The target is an SseB family protein from Methanobrevibacter.

Target sequence: MICPRCDGNFRNNKPCDTCGITYEELIKSIRHDEMKKLFVKIGDMIEHHEDFTVEESLLAVELKNSSLLIPAKIVDGALGAMTVEDEKNRRFITLYTDIEEYENAKTGIEPLTNPFSEMVHLLDDRLEGFVINKDSVACEIPKNFLKKYFADDLRT

Starting nanobody, numbered sequentially along the chain: QVQLQESGGGLVQAGGSLRLSCAASGIIAPNSVIAWYRQTPGKQRERIAIIDIDGEISYVDSVKGRFTISRDDAKNTMYLQMNSLIPEDTAVYYCNLKLPASALRIRFWGRGTQVTVSS

Modelled complex:
């Protein structure tokens, strides 16, 4: 696994081979304050009927450069991600920007982290997308957003 | 920033009633999705009542017939009338607002209000 802090590697439960951070320390250090500010800003702009096209593209950049927390287990070599449904029975994989958001969710699962662009590969025909920080200012990232900004990742 | 503030919680005897209010800091669009959730310690939040984008109301079975969700768009407020309360209704109650948009959907929570139903 590539360390998002320094591009080193985690292997065999050892700290990153470049910067020495442990996986537990990495998980606790993950923060995306600018992404969270964008959720709030976009929400305020939607409420006031403002054009948020620029902010949407900024969010895509933040996502492309992010490693988020995911409640998931490996089952038979495949990643089984926790999902939730919305009011229209559309299913979303749950993601979190930081450990505080993750712990508030009470998932009962130890967190994993991956680059967001790698997690796009988890989507199948039964899933609408991702929901980030469902227990605070939540942002739903539907497939239409991903088709616009992450098209290459969806094809694989 | 959109802010939601719950009020009306507290201690009540079993069989009693409470009315929860949730005031929003700005104008709530008519097509917003409005819901009440509740949470007990160590568990995830459970959606118990919702008014969807079409204005359709639904409840979970455990509160159906006892709880009534409503909204007053002129006051930017939504309500949960809770009747025939039982100790199992003891929880923190949260209001939730989901703003509709074509590409992204943003959801906001209130800070929560404690409801305690004594036997």
């Amino acid at each position: 696994m590539i360390c998002p802090r320094c591009d080193g590697n985690f292997r065999n439960n050892k700290p990153c081979d470049t910067c020495g951070i442990t996986y537990e320390e990495l998980i606790k250090s993950i923060r995306h304050d600018e992404m969270k500010k964008l959720f709030v800003k976009i929400g305020d702009m939607i409420e006031h009927h403002e054009d948020f096209t620029v902010e949407e593209s900024l969010l895509a950049v933040e996502l492309k450069n992010s490693s988020l927390l995911i409640p998931a287990k490996i089952v038979d070599g495949a990643l089984g991600a926790m999902t939730v449904e919305d009011e229209k029975n559309r299913r979303f994989i749950t993601l979190y920007t930081d450990i505080e958001e993750y712990e508030n969710a009470k998932t009962g699962i130890e967190p994993l982290t991956n680059p967001f662009s790698e997690m796009v590969h988890l989507l199948d025909d039964r899933l609408e997308g991702f929901v980030i920080n469902k227990d605070s200012v939540a942002c739903e990232i539907p497939k239409n957003f991903l088709k616009k900004y992450f098209a290459d990742d969806l094809r694989t | 920033q959109v802010q939601l503030q719950e009020s009306g919680g507290g201690l009540v005897q079993a069989g009693g009633s409470l009315r929860l209010s949730c005031a929003a800091s700005g104008i709530i669009a008519p097509n917003s999705v409005i819901a009440w959730y509740r949470q007990t310690p160590g568990k995830q939040r459970e959606r118990i009542a919702i008014i969807d984008i079409d204005g359709e109301i639904s409840y979970v079975d455990s509160v159906k017939g006892r709880f009534t969700i409503s909204r007053d768009d002129a006051k930017n407020t939504m309500y949960l009338q809770m009747n025939s309360l039982i100790p199992e209704d003891t929880a923190v109650y949260y209001c939730n607002l989901k703003l509709p948009a074509s590409a992204l959907r943003i959801r906001f929570w209130g800070r929560g209000t404690q409801v305690t139903v004594s036997s």

Every structure and outcome here reflects a computer model's view of the interface, not a laboratory measurement.

## Step 1: Arg107

Changing the nanobody's arginine 107 to proline had a negative effect on predicted binding. This CDR3 arginine had paired backbone to backbone with target Ala138 and formed a salt bridge with target Glu140. Proline lacks a backbone NH and may have disrupted that pairing, although the variant had no reliable pose to inspect. The start remained the working design.

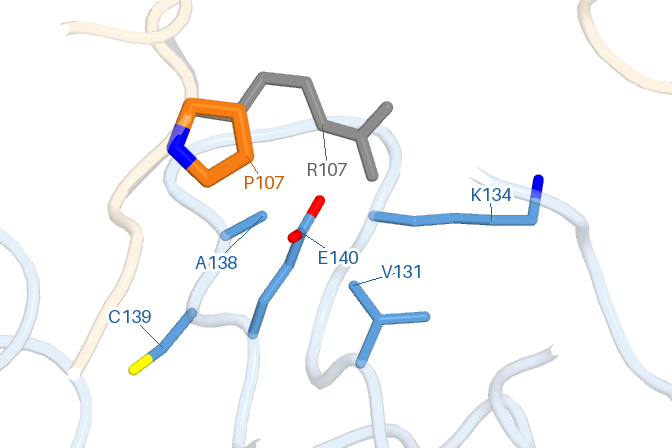
Arginine 107 to proline near target Ala138 and Glu140, with the old side chain gray, the new one orange and target residues blue. Here and below, any dashes link polar atoms that lie close in one sampled model; the text goes by what most predictions agree on, which may be fewer bonds.

## Step 2: Phe108

With phenylalanine 108 changed to tryptophan, the working design was about matched in predicted binding. Both rings rested on target Gly43 and Val137, so the extra bulk apparently fitted but added little. Phenylalanine stayed.

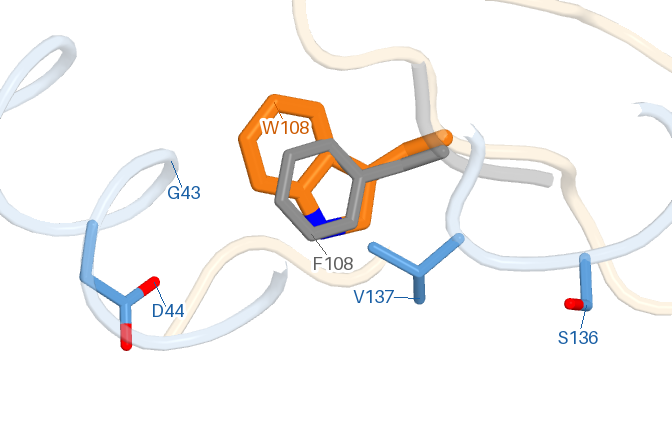
Phenylalanine 108 to tryptophan beside target Gly43 and Val137.

## Step 3: Ala103

The alanine 103 to serine variant showed better predicted binding. Alanine had only grazed the target, whereas serine's hydroxyl made a hydrogen bond to target Glu56. That bond plausibly outweighed the packing that the binder's Leu104 lost against target Glu56 and Leu59. The edit was kept.

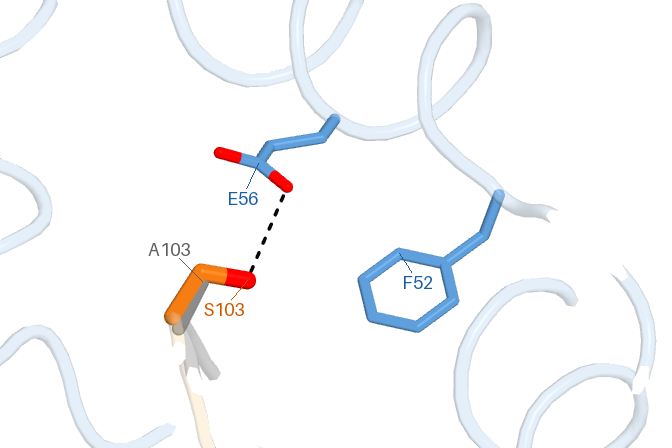
Alanine 103 to serine near target Phe52 and Glu56.

## Step 4: Leu99

Once leucine 99 became arginine, the nanobody was predicted to be a far weaker binder. Leucine had packed against Gly43 and Ile46 on a target helix, a greasy spot probably ill suited to a long, charged side chain. The model could not place the variant with confidence, and the edit was dropped.

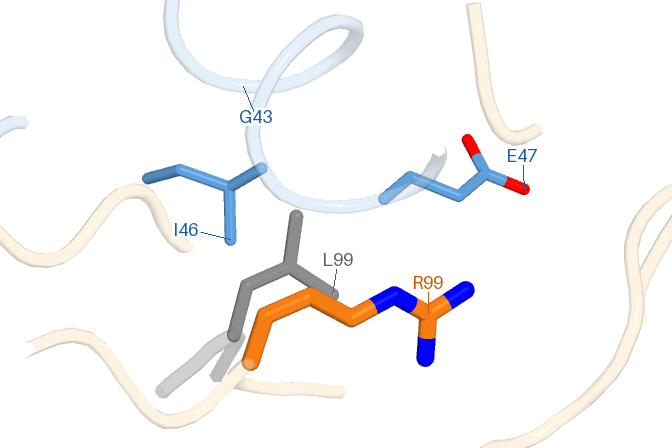
Leucine 99 to arginine by target Gly43, Ile46 and Glu47.

## Step 5: Arg107

The predicted effect of arginine 107 to glycine was strongly positive. By now, the arginine's only steady contact was its backbone bond to target Ala138, which glycine preserved. The binder's Arg105 gained a salt bridge to target Asp86, and its Lys98 gave up one to target Glu87 while escaping the like charge of target Arg90. Removing a long cationic side chain may have let these neighbors settle more comfortably. Glycine was carried forward.

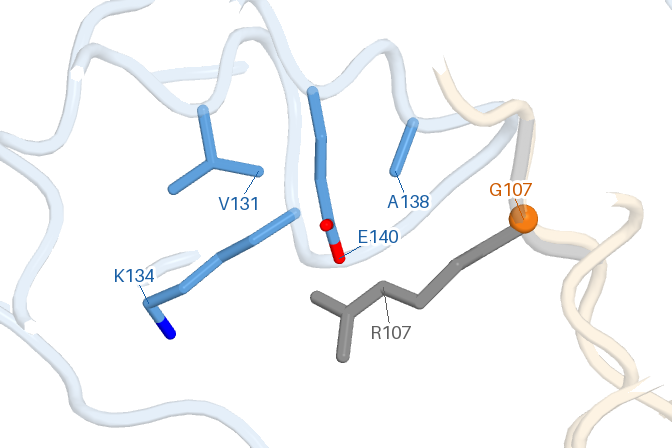
Arginine 107 to glycine near target Ala138 and Glu140.

## Step 6: Ser32, Leu99 and Ala101

With serine 32 to lysine, leucine 99 to valine and alanine 101 to glycine combined, the working design was outperformed in the prediction. Position 32 in CDR1 went from no stable contact to a salt bridge with target Glu47. Valine retained the hydrophobic packing on target Gly43 and Ile46, while glycine loosened the contact with target Ile46 and Phe52. All three were kept, though none could be credited individually.

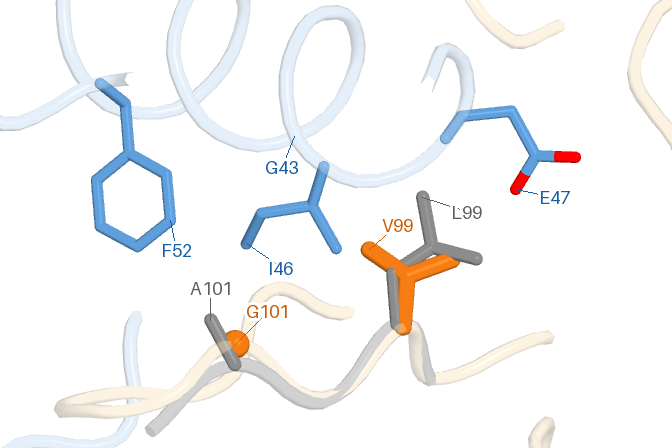
Leucine 99 to valine and alanine 101 to glycine, with target Gly43, Ile46, Glu47 and Phe52.

## Step 7: Gly107

The glycine 107 to lysine variant showed much poorer predicted binding. Lysine kept the backbone bond, packed on target Ala138 and added a salt bridge to target Glu140. However, the binder's Arg105 lost its bridges to target Asp86 and Glu87, and its Lys98 returned to target Glu87 and the repulsive Arg90. Like arginine, lysine here seemed to upset the surrounding charge network. Glycine stayed.

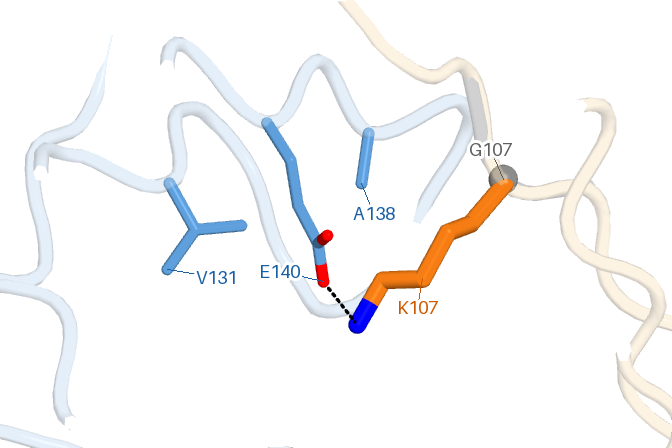
Glycine 107 to lysine beside target Ala138 and Glu140.

## Step 8: Asp52

Once aspartate 52 was changed to arginine, the nanobody became a much weaker binder in the model. This CDR2 aspartate had packed on target Glu87 and formed a salt bridge with target Lys88. Arginine made only a hydrogen bond to the Glu87 backbone, and the binder's Asp54 lost its own bridge to Lys88. Reversing the charge beside a lysine was the likely cost, and the edit was discarded.

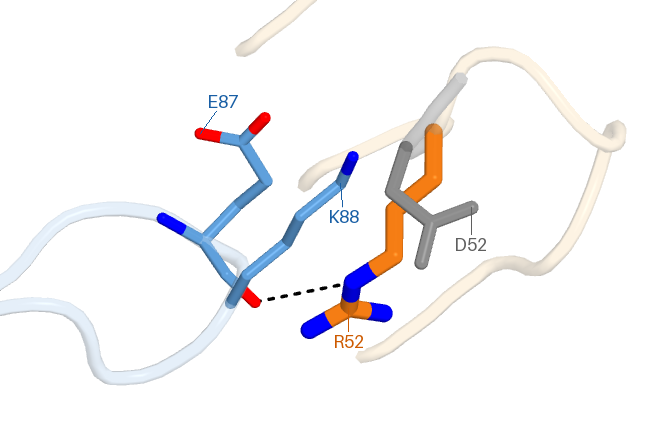
Aspartate 52 to arginine facing target Glu87 and Lys88.

## Step 9: Asp52

Aspartate 52 to asparagine had a negative predicted effect. Asparagine, similar in shape but neutral, still packed on target Glu87, yet neither it nor the binder's Asp54 bridged to target Lys88. This suggested that the negative charge itself mattered, and aspartate was retained.

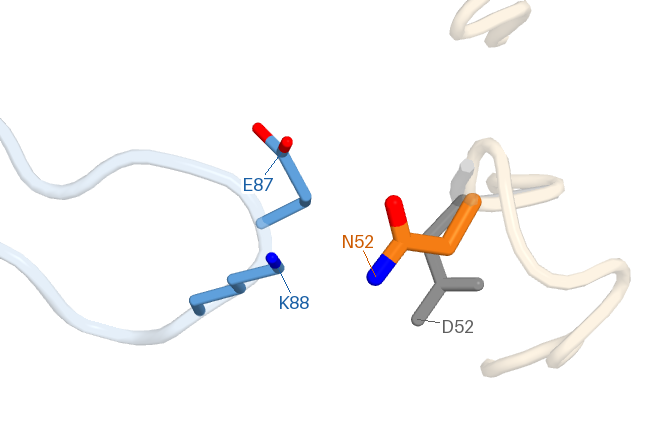
Aspartate 52 to asparagine beside target Glu87 and Lys88.

## Step 10: Ala29

With alanine 29 changed to valine, the working design was overtaken in predicted binding. Neither residue held a steady contact with the target, so the benefit was presumably indirect. The binder's Ile27 and Ile28 now engaged target Glu47, while its first two residues let go of that helix. Valine's branched side chain may have reshaped CDR1, and it was kept.

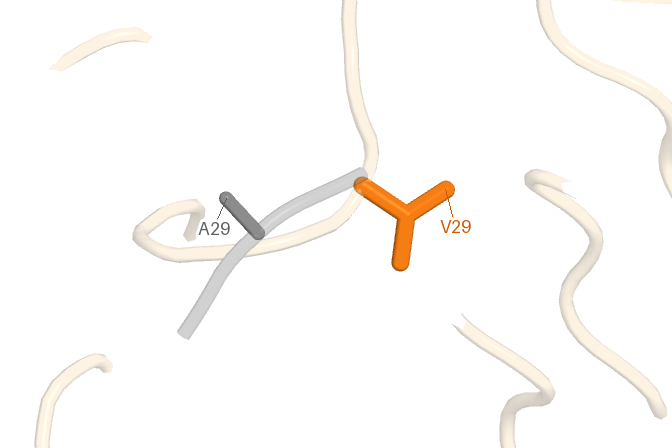
Alanine 29 to valine, with the old binder laid onto the new pose and no target residue close enough to draw.

## Step 11: Leu104

The leucine 104 to lysine variant showed far poorer predicted binding. Leucine had packed against target Phe145, and lysine yielded no trustworthy pose. A charged group was probably a poor substitute at this hydrophobic contact, so leucine stayed.

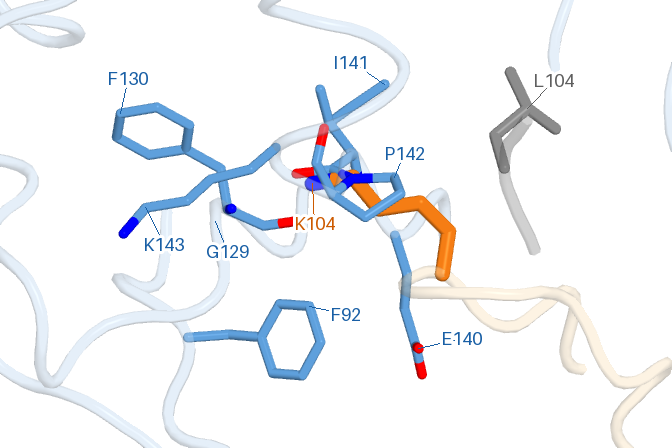
Leucine 104 to lysine, laid onto the earlier design's pose near target Glu140, Ile141 and Pro142.

## Step 12: Asp52

Once aspartate 52 became tyrosine, the nanobody was expected to bind far more weakly. The ring packed on target Glu87 but could not replace the salt bridge to target Lys88. The binder's framework Arg47 also lost its hydrogen bonds to the backbone of target Glu85 and Asp86, so bulk may have compounded the loss of charge. The edit was dropped.

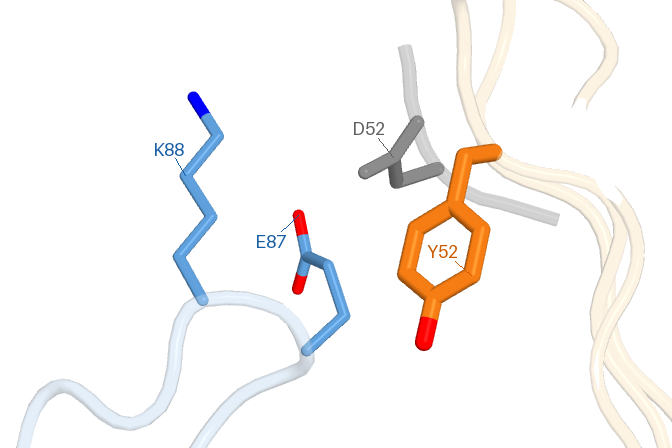
Aspartate 52 to tyrosine next to target Glu87 and Lys88.

## Step 13: Pro100, Ser102 and Phe108

The joint predicted effect of proline 100 to alanine, serine 102 to aspartate and phenylalanine 108 to leucine was strongly negative. Position 100 only brushed target Ile46 either way. Aspartate lost serine's backbone hydrogen bond to target Asn144, and leucine still reached target Val137 but no longer Gly43. Losing proline's rigidity could also have hurt, but the blame could not be apportioned. None was kept.

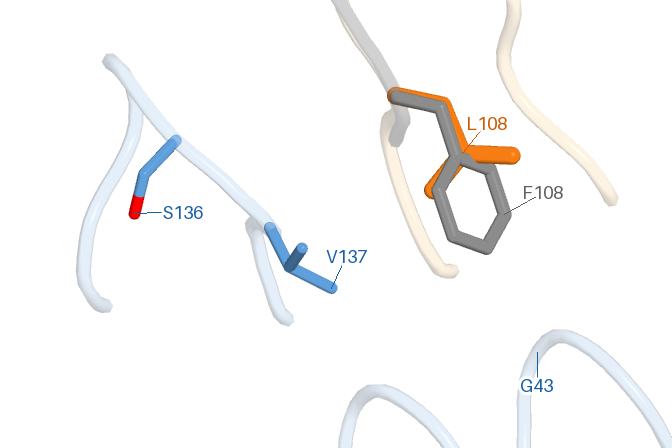
Phenylalanine 108 to leucine near target Gly43, Ser136 and Val137.

## Step 14: Ile28

With isoleucine 28 changed to threonine, the working design was roughly equaled in predicted binding. Threonine preserved the backbone hydrogen bond to target Glu47 and added one from its hydroxyl, while the binder's Phe108 slipped off target Gly43. These changes may have canceled out, and isoleucine stayed.

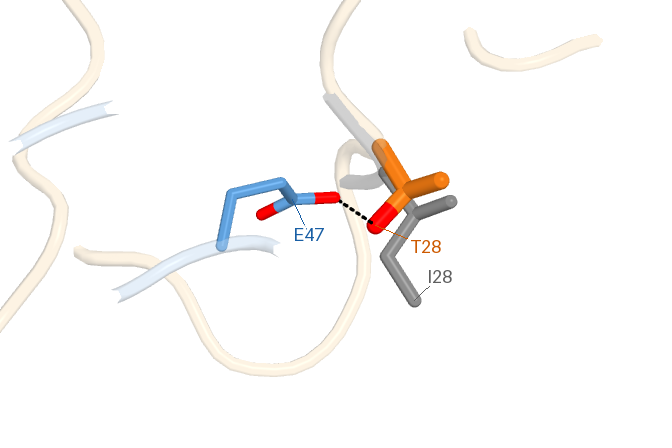
Isoleucine 28 to threonine beside target Glu47.

## Step 15: Ser103

The serine 103 to tyrosine variant showed poorer predicted binding. Tyrosine still formed a hydrogen bond to target Glu56 and added packing on that residue, Pro142 and Phe145. The contacts did not explain the decline, though the large ring may have strained the loop. Serine was retained.

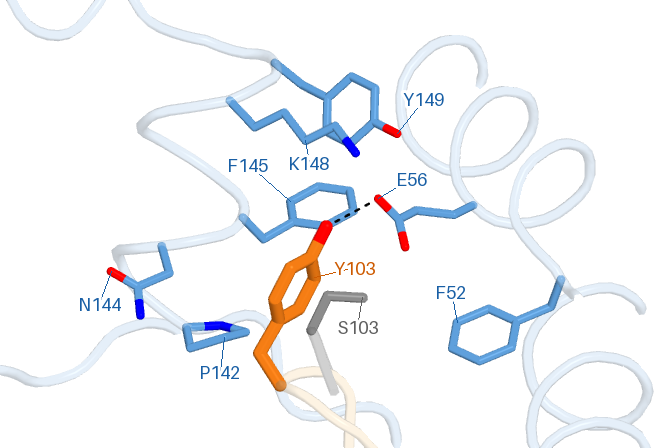
Serine 103 to tyrosine among target Glu56, Pro142 and Phe145.

## The final design

The best design came from step 10 and carried Val29, Lys32, Val99, Gly101, Ser103 and Gly107. It had a confidently modeled interface and was predicted to bind far better than the start.

Final sequence: QVQLQESGGGLVQAGGSLRLSCAASGIIVPNKVIAWYRQTPGKQRERIAIIDIDGEISYVDSVKGRFTISRDDAKNTMYLQMNSLIPEDTAVYYCNLKVPGSSLRIGFWGRGTQVTVSS

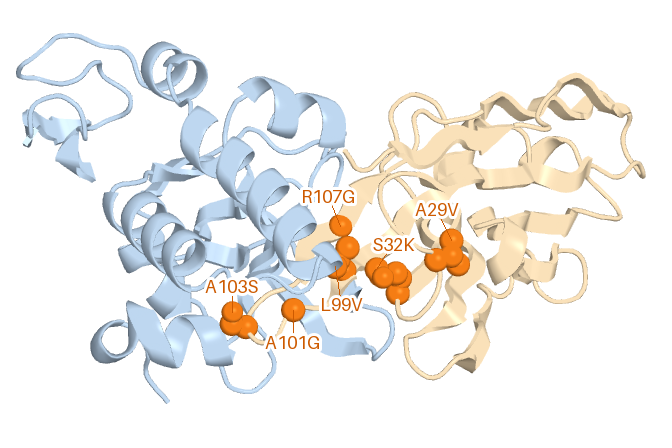
The final complex, with the target pale blue, the binder pale orange and side chains that differ from the start as orange spheres.

## What this target wants

The predictions favored a CDR3 that paired its backbone with the target's strand at Ala138 and Glu140 and covered the nearby helices with hydrophobic side chains. That meant an aliphatic residue at binder position 99 against target Ile46, leucine at 104 against target Phe145, and an aromatic ring at 108 near target Val137. The binder's Ile106, Arg105 and Trp109 also made extensive contacts, but were never varied.

Around this core, the model preferred glycine at binder position 107, a small hydroxyl at 103 for target Glu56, and aspartate at 52 for target Lys88. In CDR1 it favored valine at 29, and lysine at 32 paired with target Glu47, although that edit was only tested with others.

The predictions argued against positive charge at binder positions 99, 104 and 107, proline at 107, tyrosine at 103, and giving up the negative charge at 52. Extra contacts did not guarantee better predicted binding, particularly when they came at the expense of a neighbor's salt bridges.